Client: Which surface of the target does this antibody Fv cover? The target is a response regulator, or possibly one domain of it, from a Nitrososphaerota archaeon.

Target sequence: MEENGSLKTMIVDDEEDNLSLYKDYLSSKGHQVTSSLTANNIMDEYENTHPDITIIDYKLPGKDGIDAAIELLTKYPSAPILFVTAYDNLNKEILRNHIFENKHIDILLKPVKLIKIETCMFNLVYKDKDSIIPHLRN

Starting design: VH: QVQLVESGGGLIQPGGSLRLSCAVSGFTLSRYLMTWVRQAPGKGLEWVSVIPPGVDPSYADSVVGRFTISRDNSKNTLYLQMNSLRAEDTAVYYCASPDFLSSTRFVLDYWGQGTLVTVSS VL: DIQMTQSPSTLSASVGDRVTITCRASQSIDNDLAWYQQKPGKAPKLLIYDASTLQSGVPSRFSGSGSGTEFTLTISSLQPDDFATYYCQQYYRRERTTFGQGTKVDIK

Computed backbone of the complex, before any changes:
């Protein structure tokens, strides 16, 4: 098994069981993980921790995942963002909003294999959007 | 104390092959993006190739199909295999990397001293 | 690829002069730009990243500005150690970075 890199990872999901699962797996792979149950302070948390990638659920109490991503991308257009969500129409909402054009964004629909999450993290951080294989966006 | 040391340069005829090595100390090279940059005599810097963690490497159009970047994690060493060499490949070749403690994963903080490759006909 | 064009190609200046070097990108690169200094026979040294952030250990007389397609490196009061060649680099294309052709700063 080839050794992979280490990423500073911020995870936002309102279900504590999901956070624990993602954090345990990604930490076991050598990633530095911070987590939050809400996106309400997303910009402050982003600026304090400087993550390489943000993993976020769409359906959150208070500020939802799309509003959080828009806030981040408005100030940090190159920020990698991975949506991991049960909401199966999120791709249509993202495609309608011009702020997401030419950005390092991908969507994974729950339930998702943990190895798939890590593969998408590396692609979003290190590949140009043009180089991302289309099936990884689905 | 990060150190990058290139070796393997030399004089070669057109069409020949060379393998450059970059010995890395002070960090684990497999965890970070590694880059080859070259500089022809009296000319500017030209990116050659990059190998990021967890994704396939990329190459400049001028070298794609002829050069292969790779690494040996057990030796903490980066390689550039150069085949079908041409006169325009004559340059000093540098390996370079970002600072492994920085959030700037794409700028090149650490550079080796360079190794000269001369392709003469 | 994103073409990076520096101006001027060479300039002559005296110690104490204010020096400005320009780098233009063929398309918007947001602020994904770095500046490097290179002296003869040496590897490049990082000065500025993210267009305007000074690398640790770099003197405050160096500053960078700009976003989108036009960027400047300024040396507020040129010192003897600053005679060198300067390069900009875009990393907006993470897999296909490119450098400007360089600007040589010579002693007048």
């Amino acid at each position: 098994m080839e050794e992979n890199g280490s990423l500073k990872t911020m995870i936002v999901d309102d279900e504590e069981d999901n956070l624990s699962l993602y954090k345990d797996y990604l930490s076991s792979k050598g990633h530095q993980v911070t987590s939050s149950l809400t996106a309400n302070n997303i910009m402050d948390e982003y600026e304090n921790t400087h993550p390489d990638i943000t993993i976020i659920d769409y359906k959150l109490p208070g500020k939802d995942g799309i509003d959080a991503a828009i806030e981040l991308l408005t100030k940090y257009p190159s920020a990698p963002i991975l949506f991991v969500t049960a909401y199966d129409n999120l791709n249509k909402e993202i495609l309608r909003n011009h702020i997401f054009e030419n950005k390092h964004i991908d969507i994974l629909l729950k339930p998702v294999k943990l190895i798939k999450i890590e593969t998408c993290m590396f692609n979003l951080v290190y590949k140009d959007k043009d180089s991302i294989i289309p099936h990884l966006r689905n | 104390q990060v150190q990058l040391v290139e070796s393997g340069g030399g004089l070669i005829q057109p069409g020949g092959s060379l393998r450059l090595s970059c010995a890395v100390s002070g960090f684990t090279l497999s965890r970070y993006l590694m880059t080859w940059v070259r500089q022809a005599p009296g000319k500017g810097l030209e990116w050659v190739s990059v190998i990021p963690p967890g994704v396939d490497p990329s190459y400049a159009d001028s070298v794609v199909g002829r050069f292969t970047i790779s690494r040996d994690n057990s030796k903490n060493t980066l390689y550039l295999q150069m085949n079908s060499l041409r006169a325009e490949d004559t340059a000093v070749y540098y390996c370079a990397s970002p600072d492994f403690l920085s959030s700037t994963r794409f700028v090149l903080d650490y550079w080796g001293q360079g190794t000269l490759v001369t392709v003469s006909s | 690829d994103i073409q990076m064009t520096q101006s001027p190609s060479t300039l002559s200046a005296s110690v104490g002069d204010r020096v400005t070097i320009t780098c233009r990108a063929s398309q918007s690169i947001d602020n994904d730009l770095a500046w490097y200094q290179q002296k003869p026979g040496k590897a490049p040294k990082l000065l500025i990243y993210d267009a305007s952030t000074l690398q640790s250990g770099v003197p405050s007389r160096f500053s960078g500005s700009g976003s989108g397609t036009e960027f400047t490196l300024t040396i507020s009061s040129l010192q003897p150690d600053d005679f060198a060649t300067y390069y900009c680099q875009q990393y907006y294309r993470r897999e296909r970075t490119t450098f400007g052709q360089g600007t040589k700063v010579d002693i007048k």

Consultant: It covers the N-terminal loop, a helix near the C-terminus with the loop that follows it, and some neighbouring loops. All structures and outcomes here are computed predictions, not measurements. Binder residues carry H: or L: for the heavy or light chain, and target residues have no prefix. Numbering runs sequentially along each chain, not by an antibody scheme.

At the start, H:L33, H:P52, H:P53, H:V55 and H:F106 gather around Y126 on the helix. H:R31 forms a salt bridge with E3, and H:R105 with D52. The light chain meets S78 and the stretch from L124 to S131, mostly through CDR-L3.

Client: How does H:V55->I look for binding?

Consultant: Unremarkable, with predicted binding about the same. This CDR-H2 valine rests against F122, Y126 and K127. Isoleucine keeps those contacts and also reaches N123. The site seems to have room for another carbon without rewarding it, so the starting design remains the current lead.

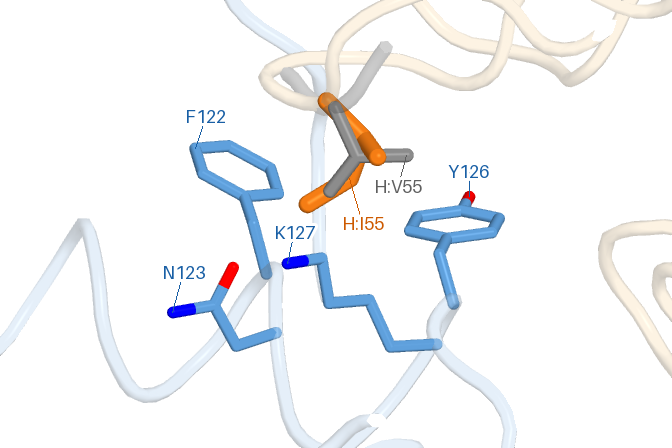
H:V55->I beside F122, N123, Y126 and K127, with the old side chain in gray, the new one in orange and target residues in blue. Each close-up shows one of several predicted models, with close polar atoms joined by dashes; the discussion ignores those that don't recur across predictions.

Client: Is the L:R94->S variant a stronger binder?

Consultant: No, it is predicted to be far weaker. From CDR-L3, the arginine hydrogen-bonds to the backbones of S78, L124 and V125 and lies against H104, while its own backbone bonds to D128. With serine, no reliable bound arrangement emerges. Arginine's long side chain can offer hydrogen bonds to several backbone carbonyls at once, and serine is probably too short to do so. Arginine stays.

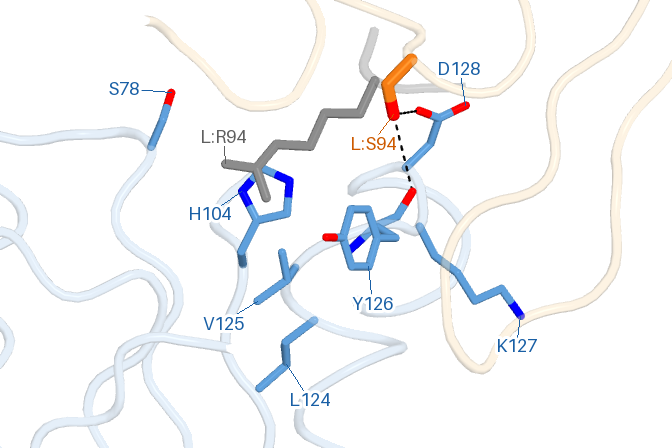
L:R94->S with S78, H104 and the stretch from L124 to D128.

Client: H:P53->R: good idea or bad idea for binding?

Consultant: Bad idea; predicted binding drops sharply. The CDR-H2 proline sits against G5 and Y126, where the N-terminal loop meets the helix. The arginine variant cannot be placed on the target with confidence. Its bulk or positive charge may suit that junction poorly, and it is not kept.

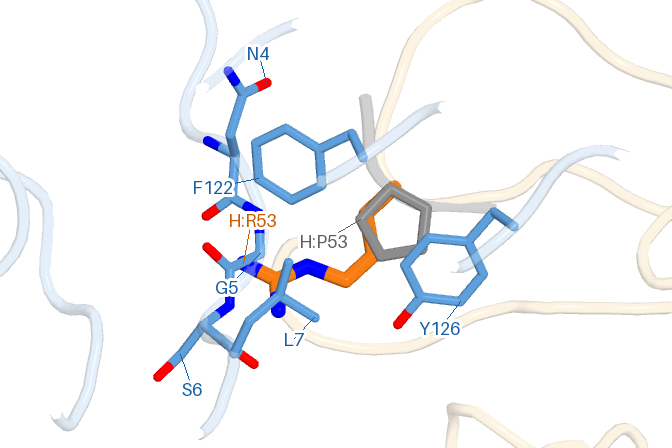
H:P53->R laid onto the earlier design's pose, near N4 to L7, F122 and Y126.

Client: Claim: the L:Y92->W variant binds better than the current lead. Agree or disagree?

Consultant: Disagree; the two are about equal in the prediction. This CDR-L3 tyrosine only grazes N102 and D128, whereas tryptophan leans on K129. An aromatic ring can lie well along a lysine side chain, but here the contact brings no evident benefit. Tyrosine stays.

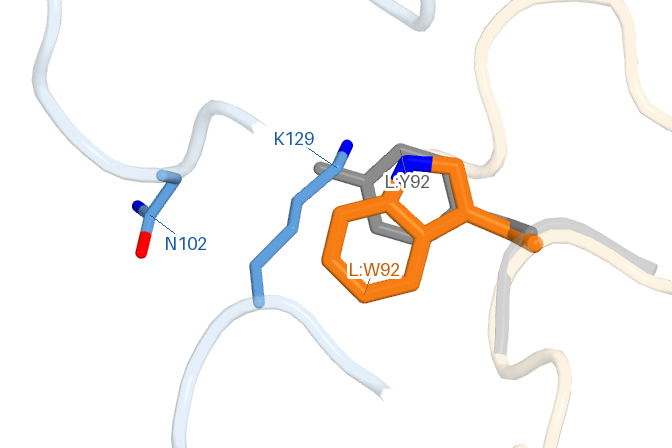
L:Y92->W with N102 and K129.

Client: Is it true that L:E95->L would leave binding unaffected?

Consultant: Yes, predicted binding is essentially unaffected. The CDR-L3 glutamate lies against K127 and D128 and hydrogen-bonds to S131 and the D128 backbone, but it also brings its negative charge near that of D128. Leucine only brushes Y126 and D128, while L:D30 gains a salt bridge with K129. Losses and gains may offset each other. The current lead keeps glutamate.

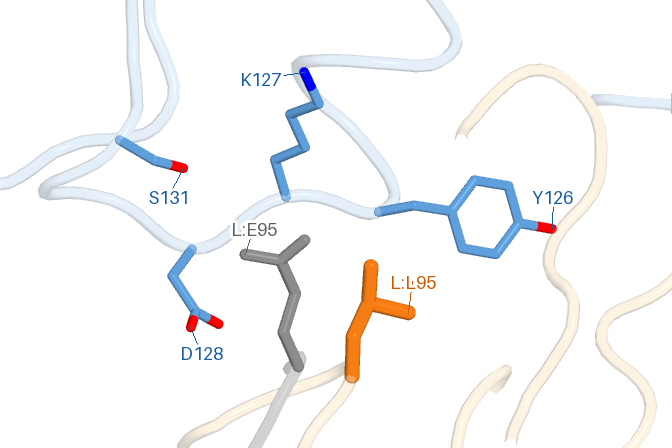
L:E95->L with Y126, K127, D128 and S131.

Client: What is the outlook for H:L33->Y?

Consultant: Little change in expected binding. Leucine in CDR-H1 presses against Y126, and so does tyrosine. Either an aliphatic or an aromatic side chain appears able to cover this part of the ring, and leucine is retained.

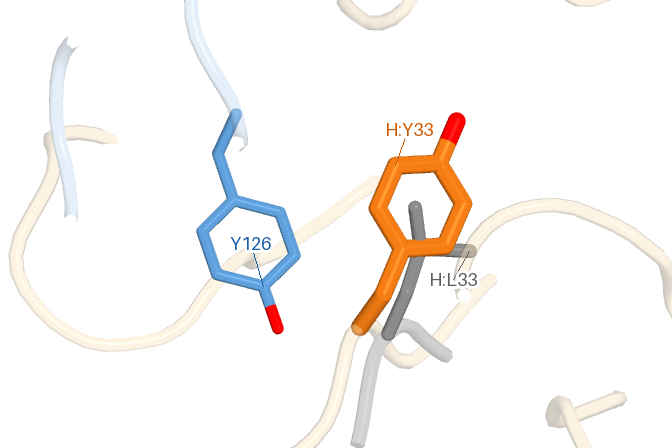
H:L33->Y next to Y126.

Client: Does H:Y32->N make a stronger binder?

Consultant: Yes, it is predicted to be stronger. Neither tyrosine nor asparagine at this CDR-H1 position holds a steady contact with the target, so the contacts do not explain the gain. An effect on the loop's shape is possible, but that is conjecture. This variant becomes the current lead.

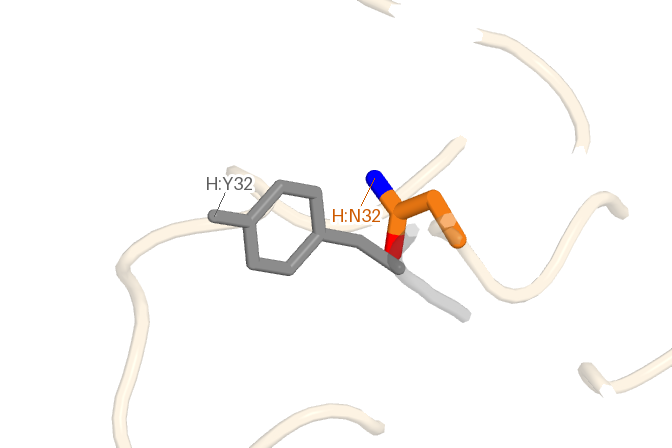
H:Y32->N, with no target residue close enough to be drawn.

Client: Is H:P53->E a good or a bad idea?

Consultant: A good idea; predicted affinity rises. In the current lead, proline touches G5, F122 and Y126. Glutamate gives up G5 and Y126, stays against F122 and adds a hydrogen bond to S6, which proline's side chain cannot make.

CDR-H1 also engages the N-terminal loop differently. H:F27 settles against N4, H:T28 and H:R31 form hydrogen bonds with it, and H:S30 loses its bond to the E3 backbone. Given the arginine result, the site seems to favor a hydrogen-bond acceptor over a long, positive side chain. Glutamate is carried forward alongside H:N32.

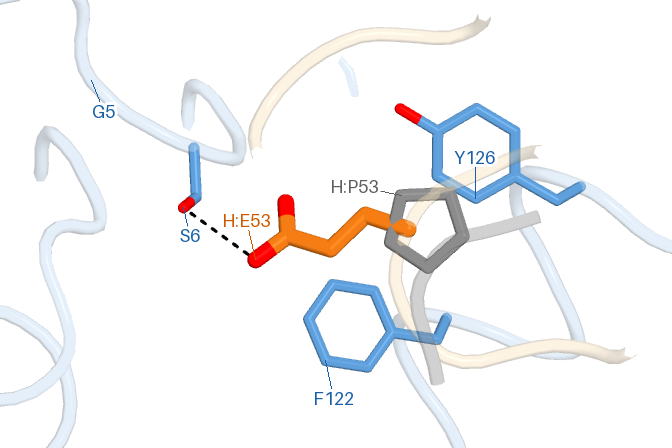
H:P53->E with G5, S6, F122 and Y126.

Client: Suppose I claim that L:E95->T improves on the current lead. Do you agree?

Consultant: I disagree; it is predicted to bind far worse. Threonine loses glutamate's close fit against K127 and D128 and the hydrogen bonds with D128, leaving only glancing contact with Y126 and D128. Elsewhere, H:T28 and H:R31 lose their bonds to N4. New contacts from H:R105 to L7, and from L:D30 and L:Y92 to K129, evidently fail to compensate.

Leucine gives up much the same local contacts without a penalty, though in an earlier lead, so their loss alone does not explain this result. Threonine's branching close to the backbone might disturb the loop. Glutamate stays.

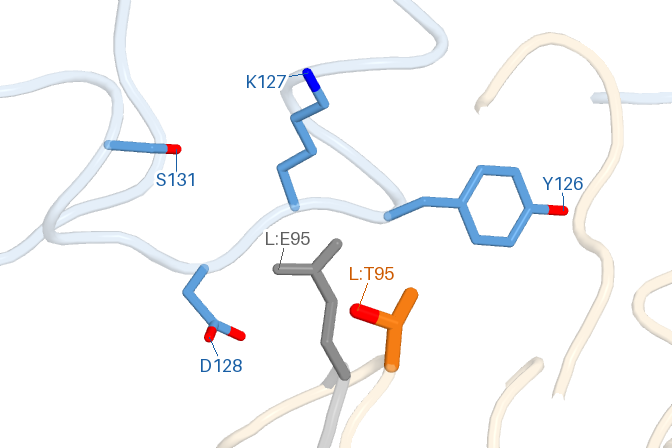
L:E95->T with Y126, K127, D128 and S131.

Client: Would L:E95->K leave binding as it is?

Consultant: No, predicted binding falls steeply. In place of glutamate's contacts with K127 and D128, there is no dependable model of the complex. A positive charge might seem a natural partner for D128, but K127 and K129 flank that residue and could repel a lysine. The substitution is rejected.

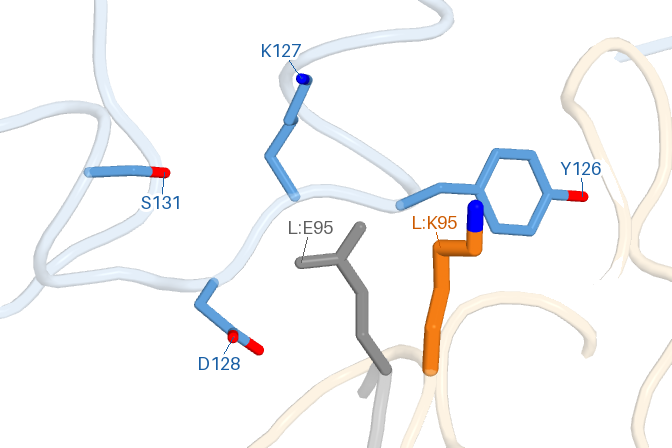
L:E95->K with Y126, K127, D128 and S131.

Client: How does L:R93->N look?

Consultant: Poor; modelled binding deteriorates greatly. This CDR-L3 arginine lies against D128 in the current lead, and forms a salt bridge with it in the starting design. With asparagine, the binding position becomes uncertain. A short, neutral side chain plausibly lacks both the reach and the charge for this acidic spot, so arginine remains.

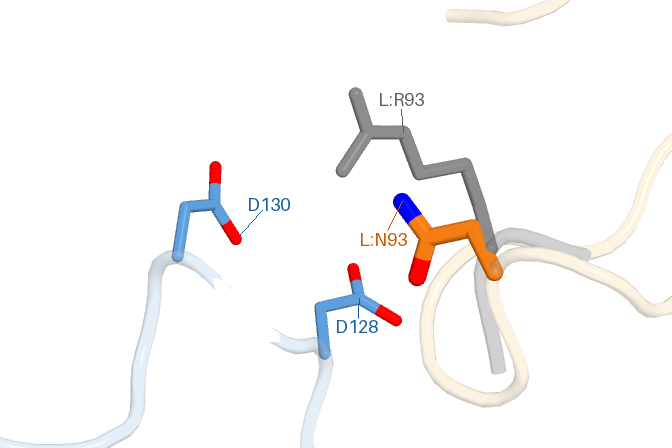
L:R93->N laid onto the earlier design's pose, near D128 and D130.

Client: Is the H:F100->P variant a stronger binder?

Consultant: No, it is predicted to bind about as well. Both phenylalanine and proline contact N4 from this CDR-H3 position. H:R105 gains contact with L7, while H:F27, H:T28 and H:R31 lose their interactions with N4. This suggests that neither the aromatic ring nor those CDR-H1 contacts are indispensable. The current lead is unchanged.

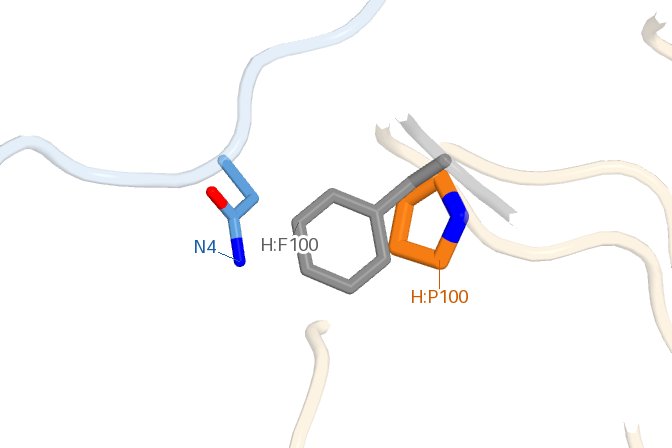
H:F100->P next to N4.

Client: And H:S103->P, good idea or bad?

Consultant: Good; expected affinity goes up. Serine in CDR-H3 rests against H50 on a target loop, and proline does the same, so no new partner accounts for the gain. Proline restricts the backbone and may hold CDR-H3 in a shape suited to binding. It joins H:N32 and H:E53 in the current lead.

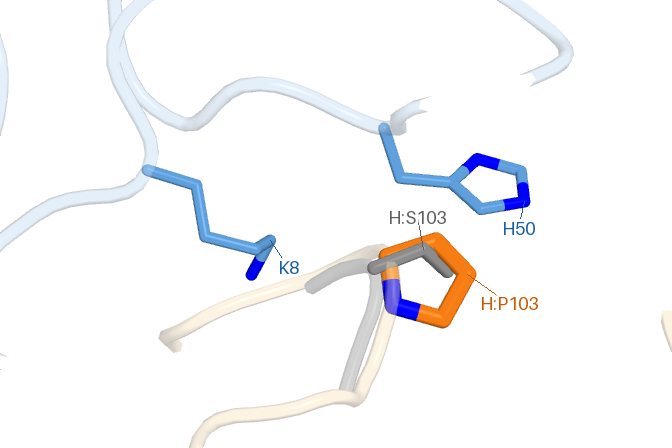
H:S103->P with K8 and H50.

Client: Claim: H:F106->K binds better than the current lead. Agree or disagree?

Consultant: Disagree; the prediction is much worse. This CDR-H3 phenylalanine covers V125 and Y126 on the helix, and the lysine variant finds no convincing placement. Replacing a broad nonpolar ring with a flexible, charged chain probably spoils that hydrophobic contact. Phenylalanine stays.

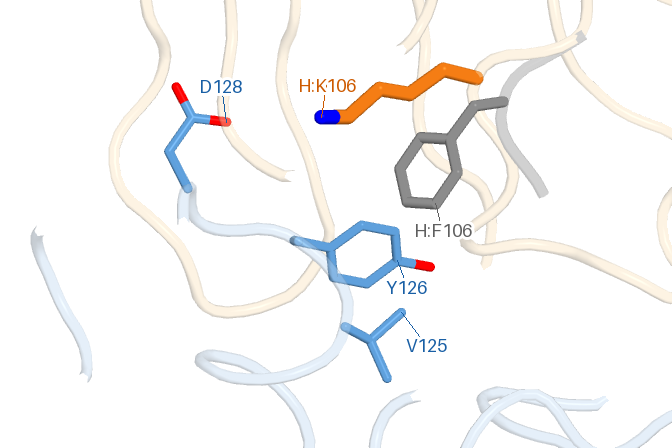
H:F106->K laid onto the earlier design's pose, near V125, Y126 and D128.

Client: Is it true that L:R94->Y would make no difference to binding?

Consultant: No, predicted binding drops heavily, and again no trustworthy complex emerges. Tyrosine is large, but its lone hydroxyl is unlikely to reproduce arginine's bonds to the backbones of S78, L124 and V125. Together with serine, this suggests that the site needs arginine's reach and spread of hydrogen-bond donors, and that bulk is not enough. Arginine is kept.

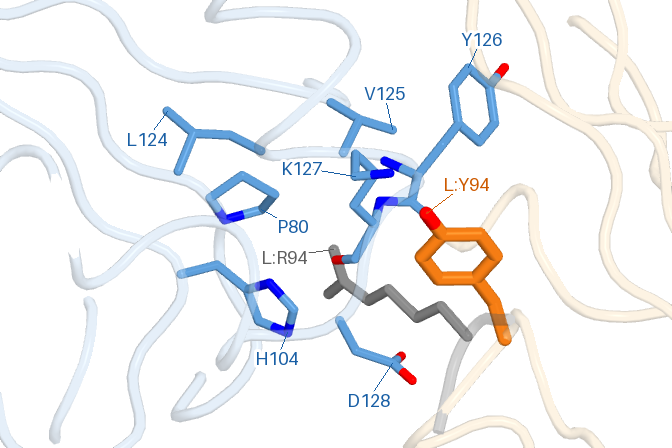
L:R94->Y laid onto the earlier design's pose, near P80, H104 and L124 to D128.

Client: How does H:E53->P look for binding?

Consultant: Poor, with a large predicted loss. The restored proline touches G5, F122 and Y126, but the hydrogen bond to S6 disappears, as do the contacts of H:F27, H:T28 and H:F100 with N4. The reversal supports the inference that glutamate helps secure the N-terminal loop, now with H:P103 present too. Glutamate stays.

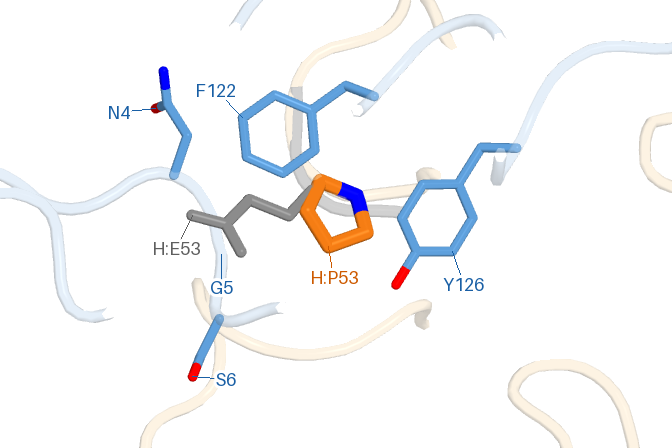
H:E53->P with N4, G5, S6, F122 and Y126.

Client: Which design comes out best overall?

Consultant: The one carrying H:Y32->N/H:P53->E/H:S103->P. It is predicted to bind far better than the starting design, with a confidently modelled interface.

Final design: VH: QVQLVESGGGLIQPGGSLRLSCAVSGFTLSRNLMTWVRQAPGKGLEWVSVIPEGVDPSYADSVVGRFTISRDNSKNTLYLQMNSLRAEDTAVYYCASPDFLSPTRFVLDYWGQGTLVTVSS VL: DIQMTQSPSTLSASVGDRVTITCRASQSIDNDLAWYQQKPGKAPKLLIYDASTLQSGVPSRFSGSGSGTEFTLTISSLQPDDFATYYCQQYYRRERTTFGQGTKVDIK

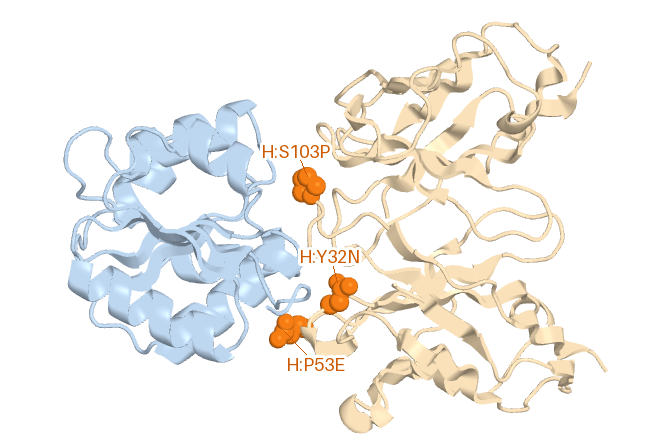
The whole final complex, with the target in pale blue, the binder in pale orange and side chains that differ from the start as orange spheres.

Client: So what does this target want from a binder?

Consultant: The predictions favor nonpolar cover on the helix, with polar contacts on either side. H:F106 lies over V125 and Y126, supported by H:L33, H:P52 and H:V55. Tyrosine at H:33 or isoleucine at H:55 is tolerated without gain.

On one side, they favor arginine at L:94 for the backbones of S78, L124 and V125, arginine at L:93 for D128, and glutamate at L:95 beside K127, although leucine is tolerated there in the starting design. On the other, they favor glutamate at H:53 for S6. H:R31 and H:R105 also bond to the N-terminal loop, but no variant tests them. Proline at H:103 and asparagine at H:32 help, perhaps through loop shape.

The predictions argue against serine or tyrosine at L:94, asparagine at L:93, threonine or lysine at L:95, lysine at H:106, and arginine or a return to proline at H:53.